# Side-chain swaps in a minibinder against the ethylene-forming enzyme

This site on the bacterial 2-oxoglutarate-dependent ethylene/succinate-forming enzyme posed a problem of mixed chemistry. Aromatic rings and leucines lay among charged side chains and exposed backbone, so a binder had to cover nonpolar surface without leaving polar groups unpaired. The binding outcomes below rest on evaluations of predicted structures, and nothing was measured.

Target sequence: MHVQTVDYRSNDAPGHFVTSLRETGFAVLVNHPLPTALIGDIYRDWLDFFNGEAKQDYRFDPERQDGWFSTAVSETAKGSSIRDLKEFYHVFTWGRIPTELRDNALAYQEVASTLAAELLGWIEQCLPAEVTAGLSEPLSGMITASPNNLLRVLRYPPLSGDEAPGSLRAAAHEDINLITLLPAANAPGLEVRDRQGNWHAVSCEPGTMVVNVGDMLQEATAGWLPSTSHRVTNPTGEDARQSRISLPLFLHPRSEVVLSERHTADSYLNERLRELGIKK

Starting minibinder, 91 residues: MSYEEIKEEMARLKRRFLEAIDRLESEEGRALFRDVFEEFAALMKEEFPGYHERLWPEIEGADLEGQMFAFAEAMIDLYRMLSIVLEAERR

Folding the sequences together gives this model.
Amino acid sequence: MHVQTVDYRSNDAPGHFVTSLRETGFAVLVNHPLPTALIGDIYRDWLDFFNGEAKQDYRFDPERQDGWFSTAVSETAKGSSIRDLKEFYHVFTWGRIPTELRDNALAYQEVASTLAAELLGWIEQCLPAEVTAGLSEPLSGMITASPNNLLRVLRYPPLSGDEAPGSLRAAAHEDINLITLLPAANAPGLEVRDRQGNWHAVSCEPGTMVVNVGDMLQEATAGWLPSTSHRVTNPTGEDARQSRISLPLFLHPRSEVVLSERHTADSYLNERLRELGIKK
Amino acid sequence: MSYEEIKEEMARLKRRFLEAIDRLESEEGRALFRDVFEEFAALMKEEFPGYHERLWPEIEGADLEGQMFAFAEAMIDLYRMLSIVLEAERR
């Protein structure tokens, strides 16, 4: 398994991008159109926010689920909690956003959503005709003005050195949404699992964009694109001693979107809830 | 329980969980977290046993802080799915 690095500016970018998604569920874009300065400003400003006290005014709302979440991890000297030691902010366009951070966060969501819509257009171009004929609307329309789109700003703290062997920054999972965009700050330990259960590192450089297929896009393409299990390993060396900001944008369909003959986005989630209620 | 009732119970547990996080240095805060954790585990075991079976081996093996983050992630994921489904049902 090999996740391709695709030059966004290349005339053959759509074909290579979709081939990488088809084979692995993932692709890496270089020369993507998102402004480097905006991404850099977001990294700097959100790190400053997490290091400051203003976050206490934006605590996670248990019902809306916008805002800042963390635990008091500074008192944990033993390495017994490292896999889940992080803090995050859930940015929804309708939610609370700190005043100083708002303009850049919304600008990022806008330009990243525009790129996502274009990439969904590339996917649609490359789908088999029978899959395309089954689409209820253009793939790009499924995420348009979706209140379910989520920018999750994660801060990974420096590792203490007490972490359990084999611990992870993010446990293995699949994304339930349509498509995910993640700017790569450094080769952050992203790994994807192949069909034999083996883990493969995703090589990406700072300034690139990682893109992956979610469960709802797998459903919308009748399984033609795979939603692939992935995880994030802990850094080593110098990188382990520094905080990192991770900035995934989860593009989620509007609830009423018809994904397939079997499911709307919300009926897909209802089926997942039903499955979770069945003991295996 | 109905999805609406489960969602309401999860919101109550999340509020108590956030309160416990603020006070973890005290015995009172740690006791509150234990109560919330046990109530959530019981709710998940009863209403979403498949989810419980997938997650609890990792959660049981984690220390307190790892249990708190894994617990929060589970509550966030399920609550969001319930919210979306229930909102769609009202349309």

Each variant was made from the baseline, the best design up to that point, and compared with it. All swapped residues belonged to the binder.

## Tyr3Phe + Glu65Phe + Arg80Lys

Tyr3 hydrogen-bonded to target Asn270, while Glu65 only grazed the enzyme. Arg80 lay against target Phe92 and Leu150 and hydrogen-bonded to the Asn148 backbone.

For this variant, predicted binding deteriorated sharply. No reliable pose emerged, so the cause was uncertain, although removing the tyrosine hydroxyl and arginine guanidinium may have cost hydrogen bonds.

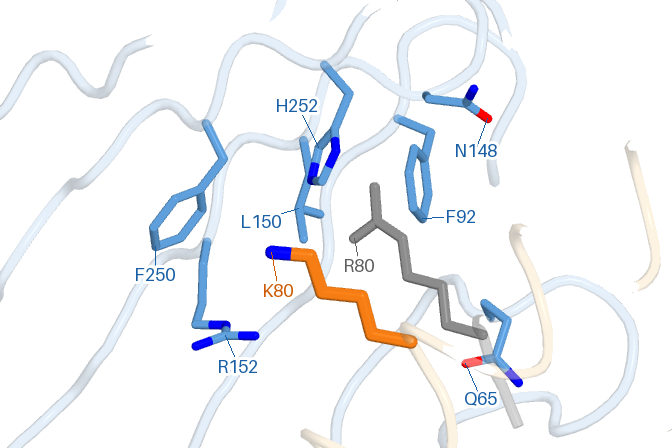
Arg80Lys, with the old side chain gray and the new one orange, near target Phe92, Asn148 and Leu150 in blue. In every panel, a dashed line is a polar contact in that particular model; the text follows the consensus of the predictions, so the two can differ.

## Glu25Gln + Phe48Arg

Glu25 had no lasting partner, whereas Phe48, in a loop, rested on target Leu273 and Leu276.

The computed outcome was strongly negative, and the binder could not be placed with confidence. A charged arginine was plausibly a poor match for the leucines.

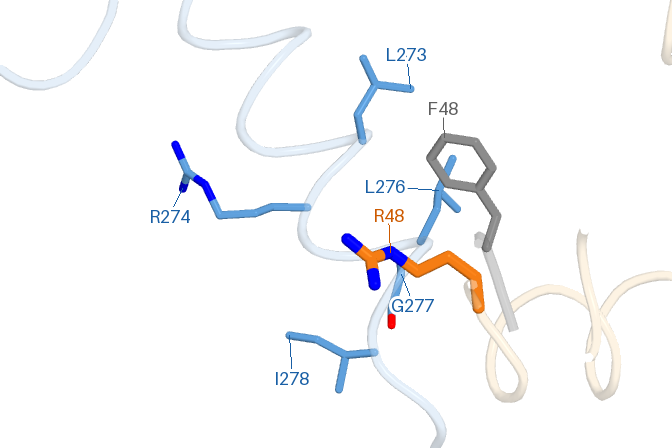
Phe48Arg, overlaid on the baseline pose, near target Leu273 and Leu276.

## Leu18Phe + Phe48Ile + Tyr51Phe

Leu18 touched target Phe69, Phe48 covered target Leu273 and Leu276, and Tyr51 also met Leu276.

When these swaps were introduced, predicted binding declined. Phe18 added target Phe60 and Pro62, and Phe51 kept the tyrosine's contacts. Ile48, however, left the leucines for target Ile278, suggesting that a smaller, branched side chain could not replace the ring.

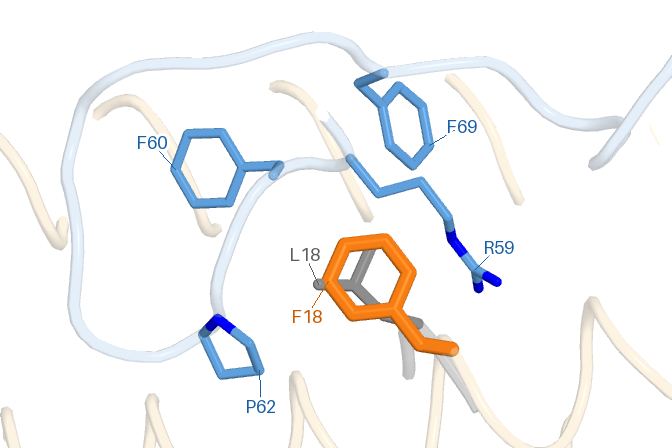
Leu18Phe near target Phe60, Pro62 and Phe69.

## Glu73Gln + Arg80Glu

On helix 4, Glu73 formed a salt bridge with target Arg152, and Arg80 bonded to the target's Asn148 backbone.

So edited, the binder was expected to bind far less strongly. No dependable pose showed why, but glutamine cannot form a salt bridge, and glutamate cannot donate arginine's hydrogen bond.

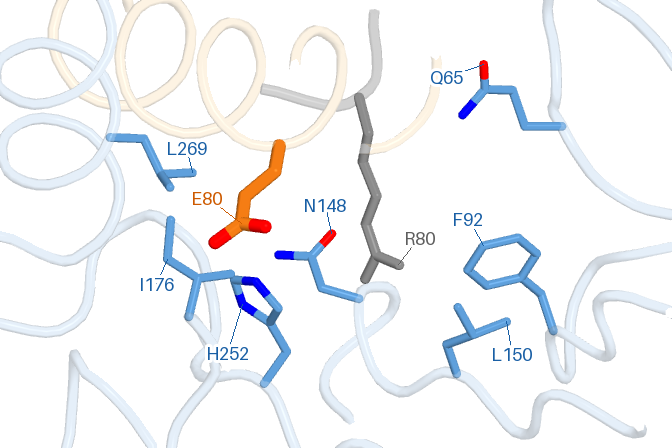
Arg80Glu, overlaid on the baseline pose, near target Asn148 and Leu150.

## Tyr3Phe + Ile76Val + Val85Gln

Tyr3 bonded to target Asn270, Ile76 sat against target Phe60 and Phe88, and Val85 met target Leu269, Asn270 and Leu273.

For this variant, modelled binding deteriorated greatly. Val76 retained the aromatic neighbors, but the hydrogen bonds from positions 3 and 76 disappeared, and Gln85 lost target Leu269. A looser hold on that target helix may have contributed.

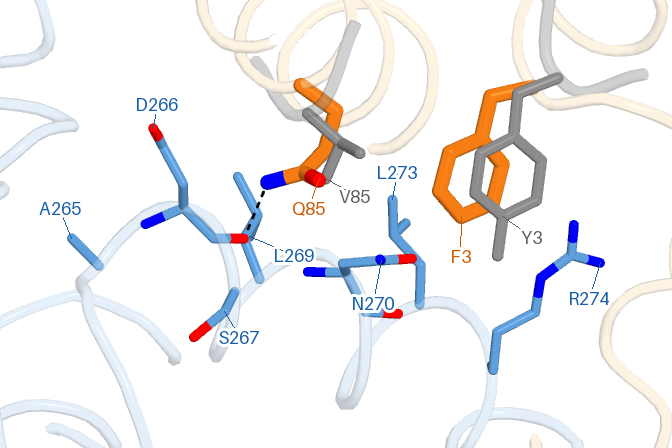
Val85Gln and Tyr3Phe near target Leu269, Asn270 and Leu273.

## Ala11Val + Phe17Tyr

On helix 1, Ala11 scarcely reached target Pro62 and Glu63, and Phe17 leaned on target Phe69.

The computed outcome was positive, and this variant became the baseline. Val11 now pressed against target Pro62 and Glu63, while Tyr17 met target Phe60 and hydrogen-bonded to the Ser70 backbone. Filling a gap and pairing a backbone group could both have helped, but neither swap was tested alone.

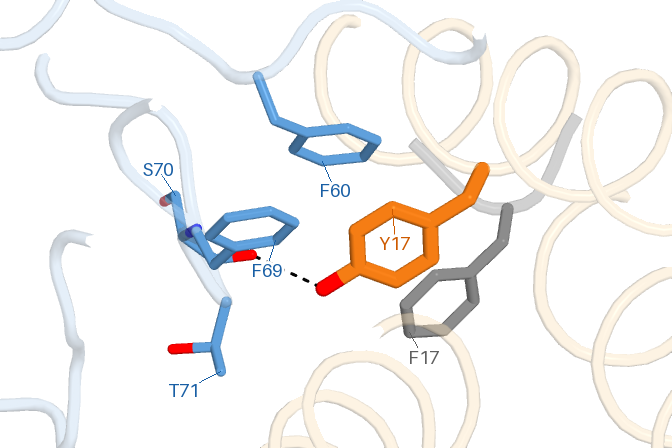
Phe17Tyr near target Phe60, Phe69 and Ser70.

## Arg54Met + Met68Asn + Arg80Leu

Arg54 brushed target Leu276, Met68 touched target Thr71, and Arg80 engaged target Gln65, Asn148 and Leu150.

With these swaps in the baseline, predicted binding declined. Met54 found no steady partner, and Asn68 bonded to the target's Thr71 backbone. Leu80 kept only target Gln65, and binder Glu73 lost its salt bridge. These losses probably outweighed the new bonding.

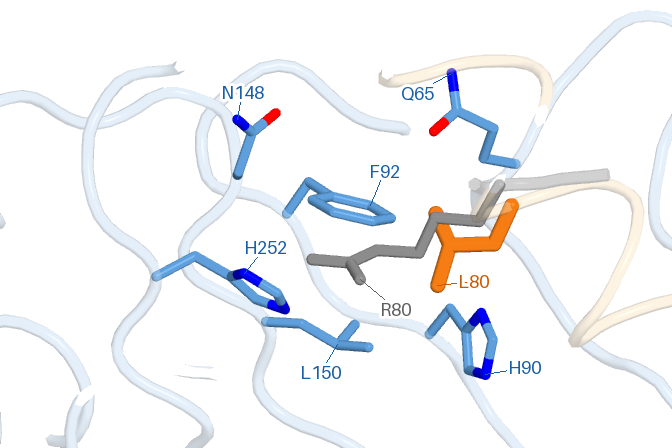
Arg80Leu near target Gln65, Asn148 and Leu150.

## Leu18Pro + Asp77Ile

Leu18 lay against target Phe60 and Pro62, and Asp77 formed a salt bridge with target Arg152.

The edited binder was expected to bind much more weakly, and its placement was unresolved. Proline, which lacks a backbone amide hydrogen, may have disrupted helix 1, while isoleucine offered the target arginine no countercharge.

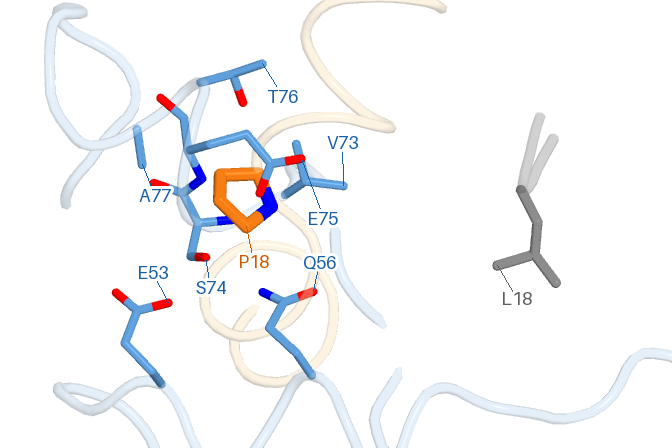
Leu18Pro, overlaid on the baseline pose, with target Gln56, Val73 and Glu75.

## Met68Leu + Phe69Glu + Leu82Ile

Along helix 4, Met68 touched target Thr71 and Leu82 touched target Leu273. The binder's Phe69 contacted target Thr71, Lys86, Glu87, Phe88 and Leu154.

For this variant, predicted binding improved, and all three swaps were carried forward. Leu68 and Ile82 kept the same partners, while Glu69 touched only target Leu85. Binder Tyr17 and Ala72 gained contact with target Phe69, and binder Lys14 regained a hydrogen bond to target Gln65. Removing a bulky ring may have let the helices settle differently, although the contacts did not clearly explain the gain.

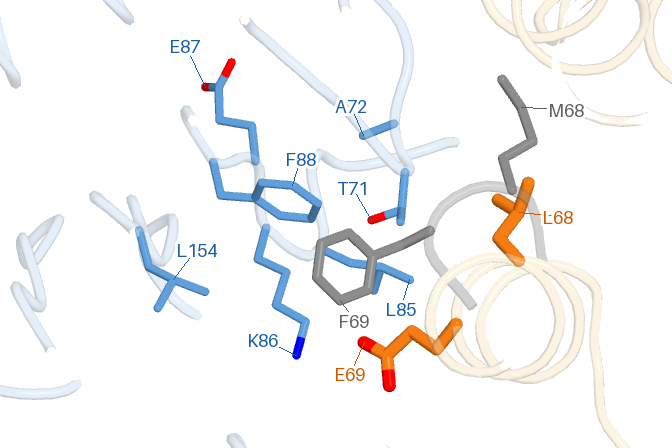
Phe69Glu and Met68Leu near target Thr71, Leu85 and Lys86.

## Lys14Trp + Leu18Tyr + Ile21Lys

Lys14 hydrogen-bonded to target Gln65 and the Pro62 backbone. Leu18 contacted target Arg59 and Phe69, and Ile21 covered target Thr71 and Ala72.

The computed outcome was negative. Trp14 and Tyr18 bonded to the target backbone at Phe60, and Lys21 did so at Ser70 and Ala72. However, Lys14's bonds were gone, and binder Val11 and Arg15 lost target Pro62, suggesting that the larger rings disturbed the fit of helix 1.

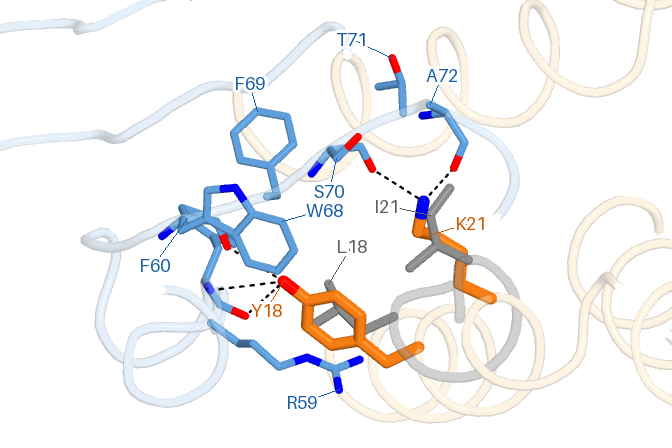
Leu18Tyr and Ile21Lys near target Phe60, Ser70 and Ala72.

## Leu18Met + Gly50Asn + Glu65Ala

Leu18 met target Arg59 and Phe69, Gly50 shared a backbone hydrogen bond with target Leu276, and Glu65 touched target Leu85.

When these swaps were introduced, predicted binding held roughly steady, and the baseline was retained. Met18 shifted to target Phe60, Asn50 added a bond to the target's Glu275 backbone, and Ala65 still reached Leu85. Binder Tyr17 lost its bond to target Ser70, so gains and losses may have cancelled.

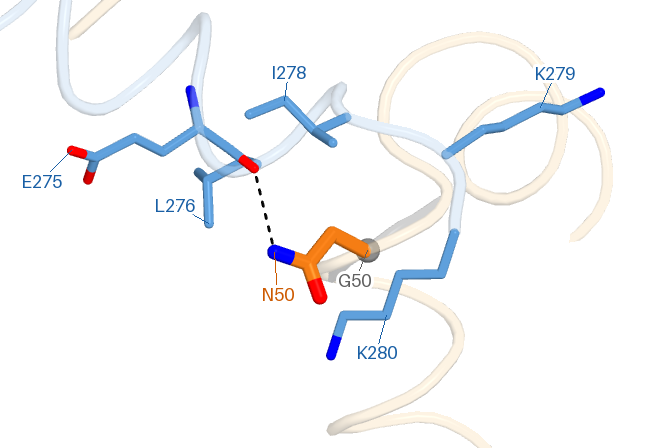
Gly50Asn near target Glu275 and Leu276.

## Lys14Gln + Gly50Asn

Lys14 bonded to target Pro62 and Gln65, and Gly50 to target Leu276.

With this pair, the binder was expected to bind less strongly. Asn50 again reached target Glu275, while Gln14 kept the bond to Gln65 but lost the one to Pro62. Since Asn50 had appeared in a neutral variant, losing the lysine was the likelier cause, though it was not isolated.

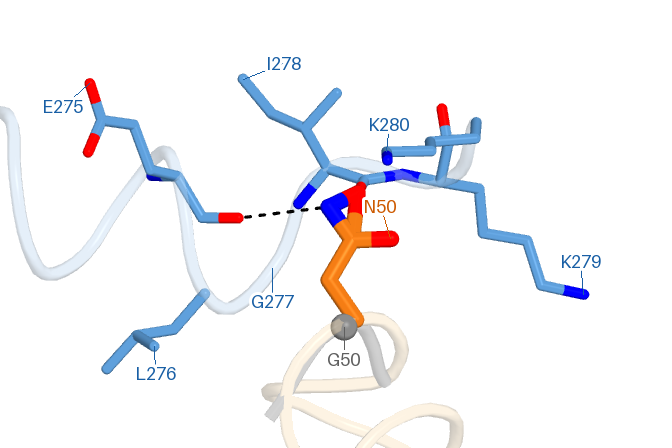
Gly50Asn with target Glu275, Leu276 and Gly277.

## Ala72Gln + Arg80Met + Val85Ala

Ala72 sat against target Phe69, Arg80 engaged target Asn148 and Leu150, and Val85 touched target Leu269 and Asn270.

For this variant, modelled binding deteriorated severely. Gln72 gained a bond to the target's Ser70 backbone, but Met80 reached only target Gln65, and Ala85 hardly met the enzyme. The far end of helix 4 had probably lost support.

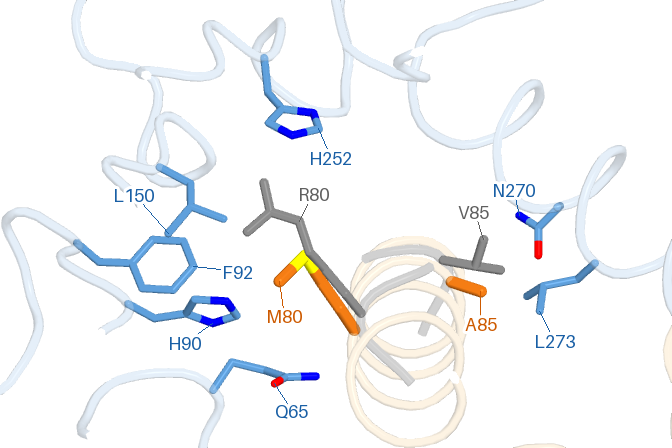
Arg80Met and Val85Ala near target Gln65, Leu150 and Asn270.

## Lys14Pro + Arg80Ser + Met81Leu

Lys14 bonded to target Pro62 and Gln65, and Arg80 to target Asn148. Met81 nestled among target Ile176, Leu269, Arg272 and Leu273.

The computed outcome was strongly negative. Pro14 and Ser80 made none of those hydrogen bonds, and Leu81 lost target Arg272. The shorter side chains probably lacked reach, and proline may also have strained helix 1.

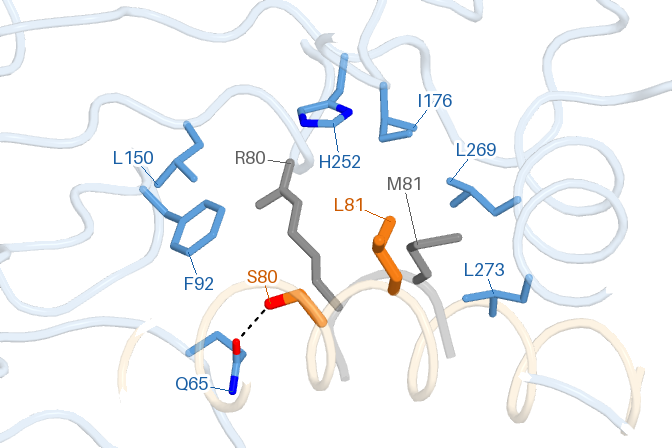
Met81Leu and Arg80Ser near target Gln65, Ile176 and Leu269.

## The final design and what the target favored

The best design carried Ala11Val + Phe17Tyr + Met68Leu + Phe69Glu + Leu82Ile and was predicted to bind far better than the start, with a confidently modelled interface.

Final sequence: MSYEEIKEEMVRLKRRYLEAIDRLESEEGRALFRDVFEEFAALMKEEFPGYHERLWPEIEGADLEGQLEAFAEAMIDLYRMISIVLEAERR

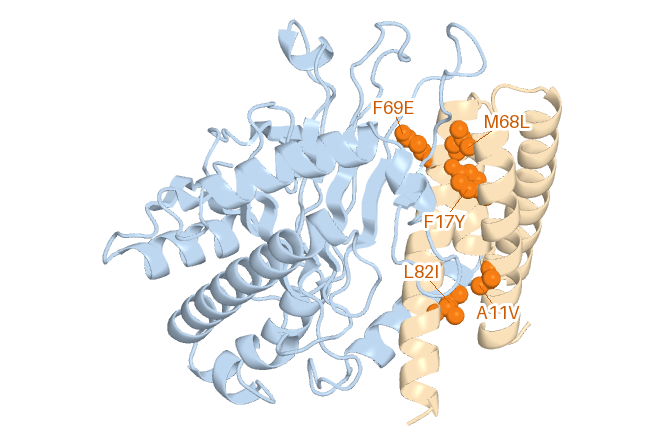
The final complex, with the target pale blue, the binder pale orange and the swapped side chains as orange spheres.

On binder helix 1, the predictions favored valine at 11 against target Pro62, with lysine at 14 and tyrosine at 17 bonding to the target backbone. They favored nonpolar cover from binder Phe48, Met81, Ile82 and Val85 over the target's Leu269, Leu273 and Leu276, and from binder Ile76 over its aromatic patch. On helix 4, the preferred design also combined Leu68 with Glu69, paired Asp77 with target Arg152, and kept Arg80 to reach the target's Asn148 backbone.

The predictions disfavored every variant that replaced binder Tyr3, Lys14, Phe48, Arg80 or Val85, put an aromatic ring at 18, or introduced proline into helix 1. Because the swaps came in groups, these preferences remained inferences, but new hydrogen bonds generally did not compensate for disturbing those positions.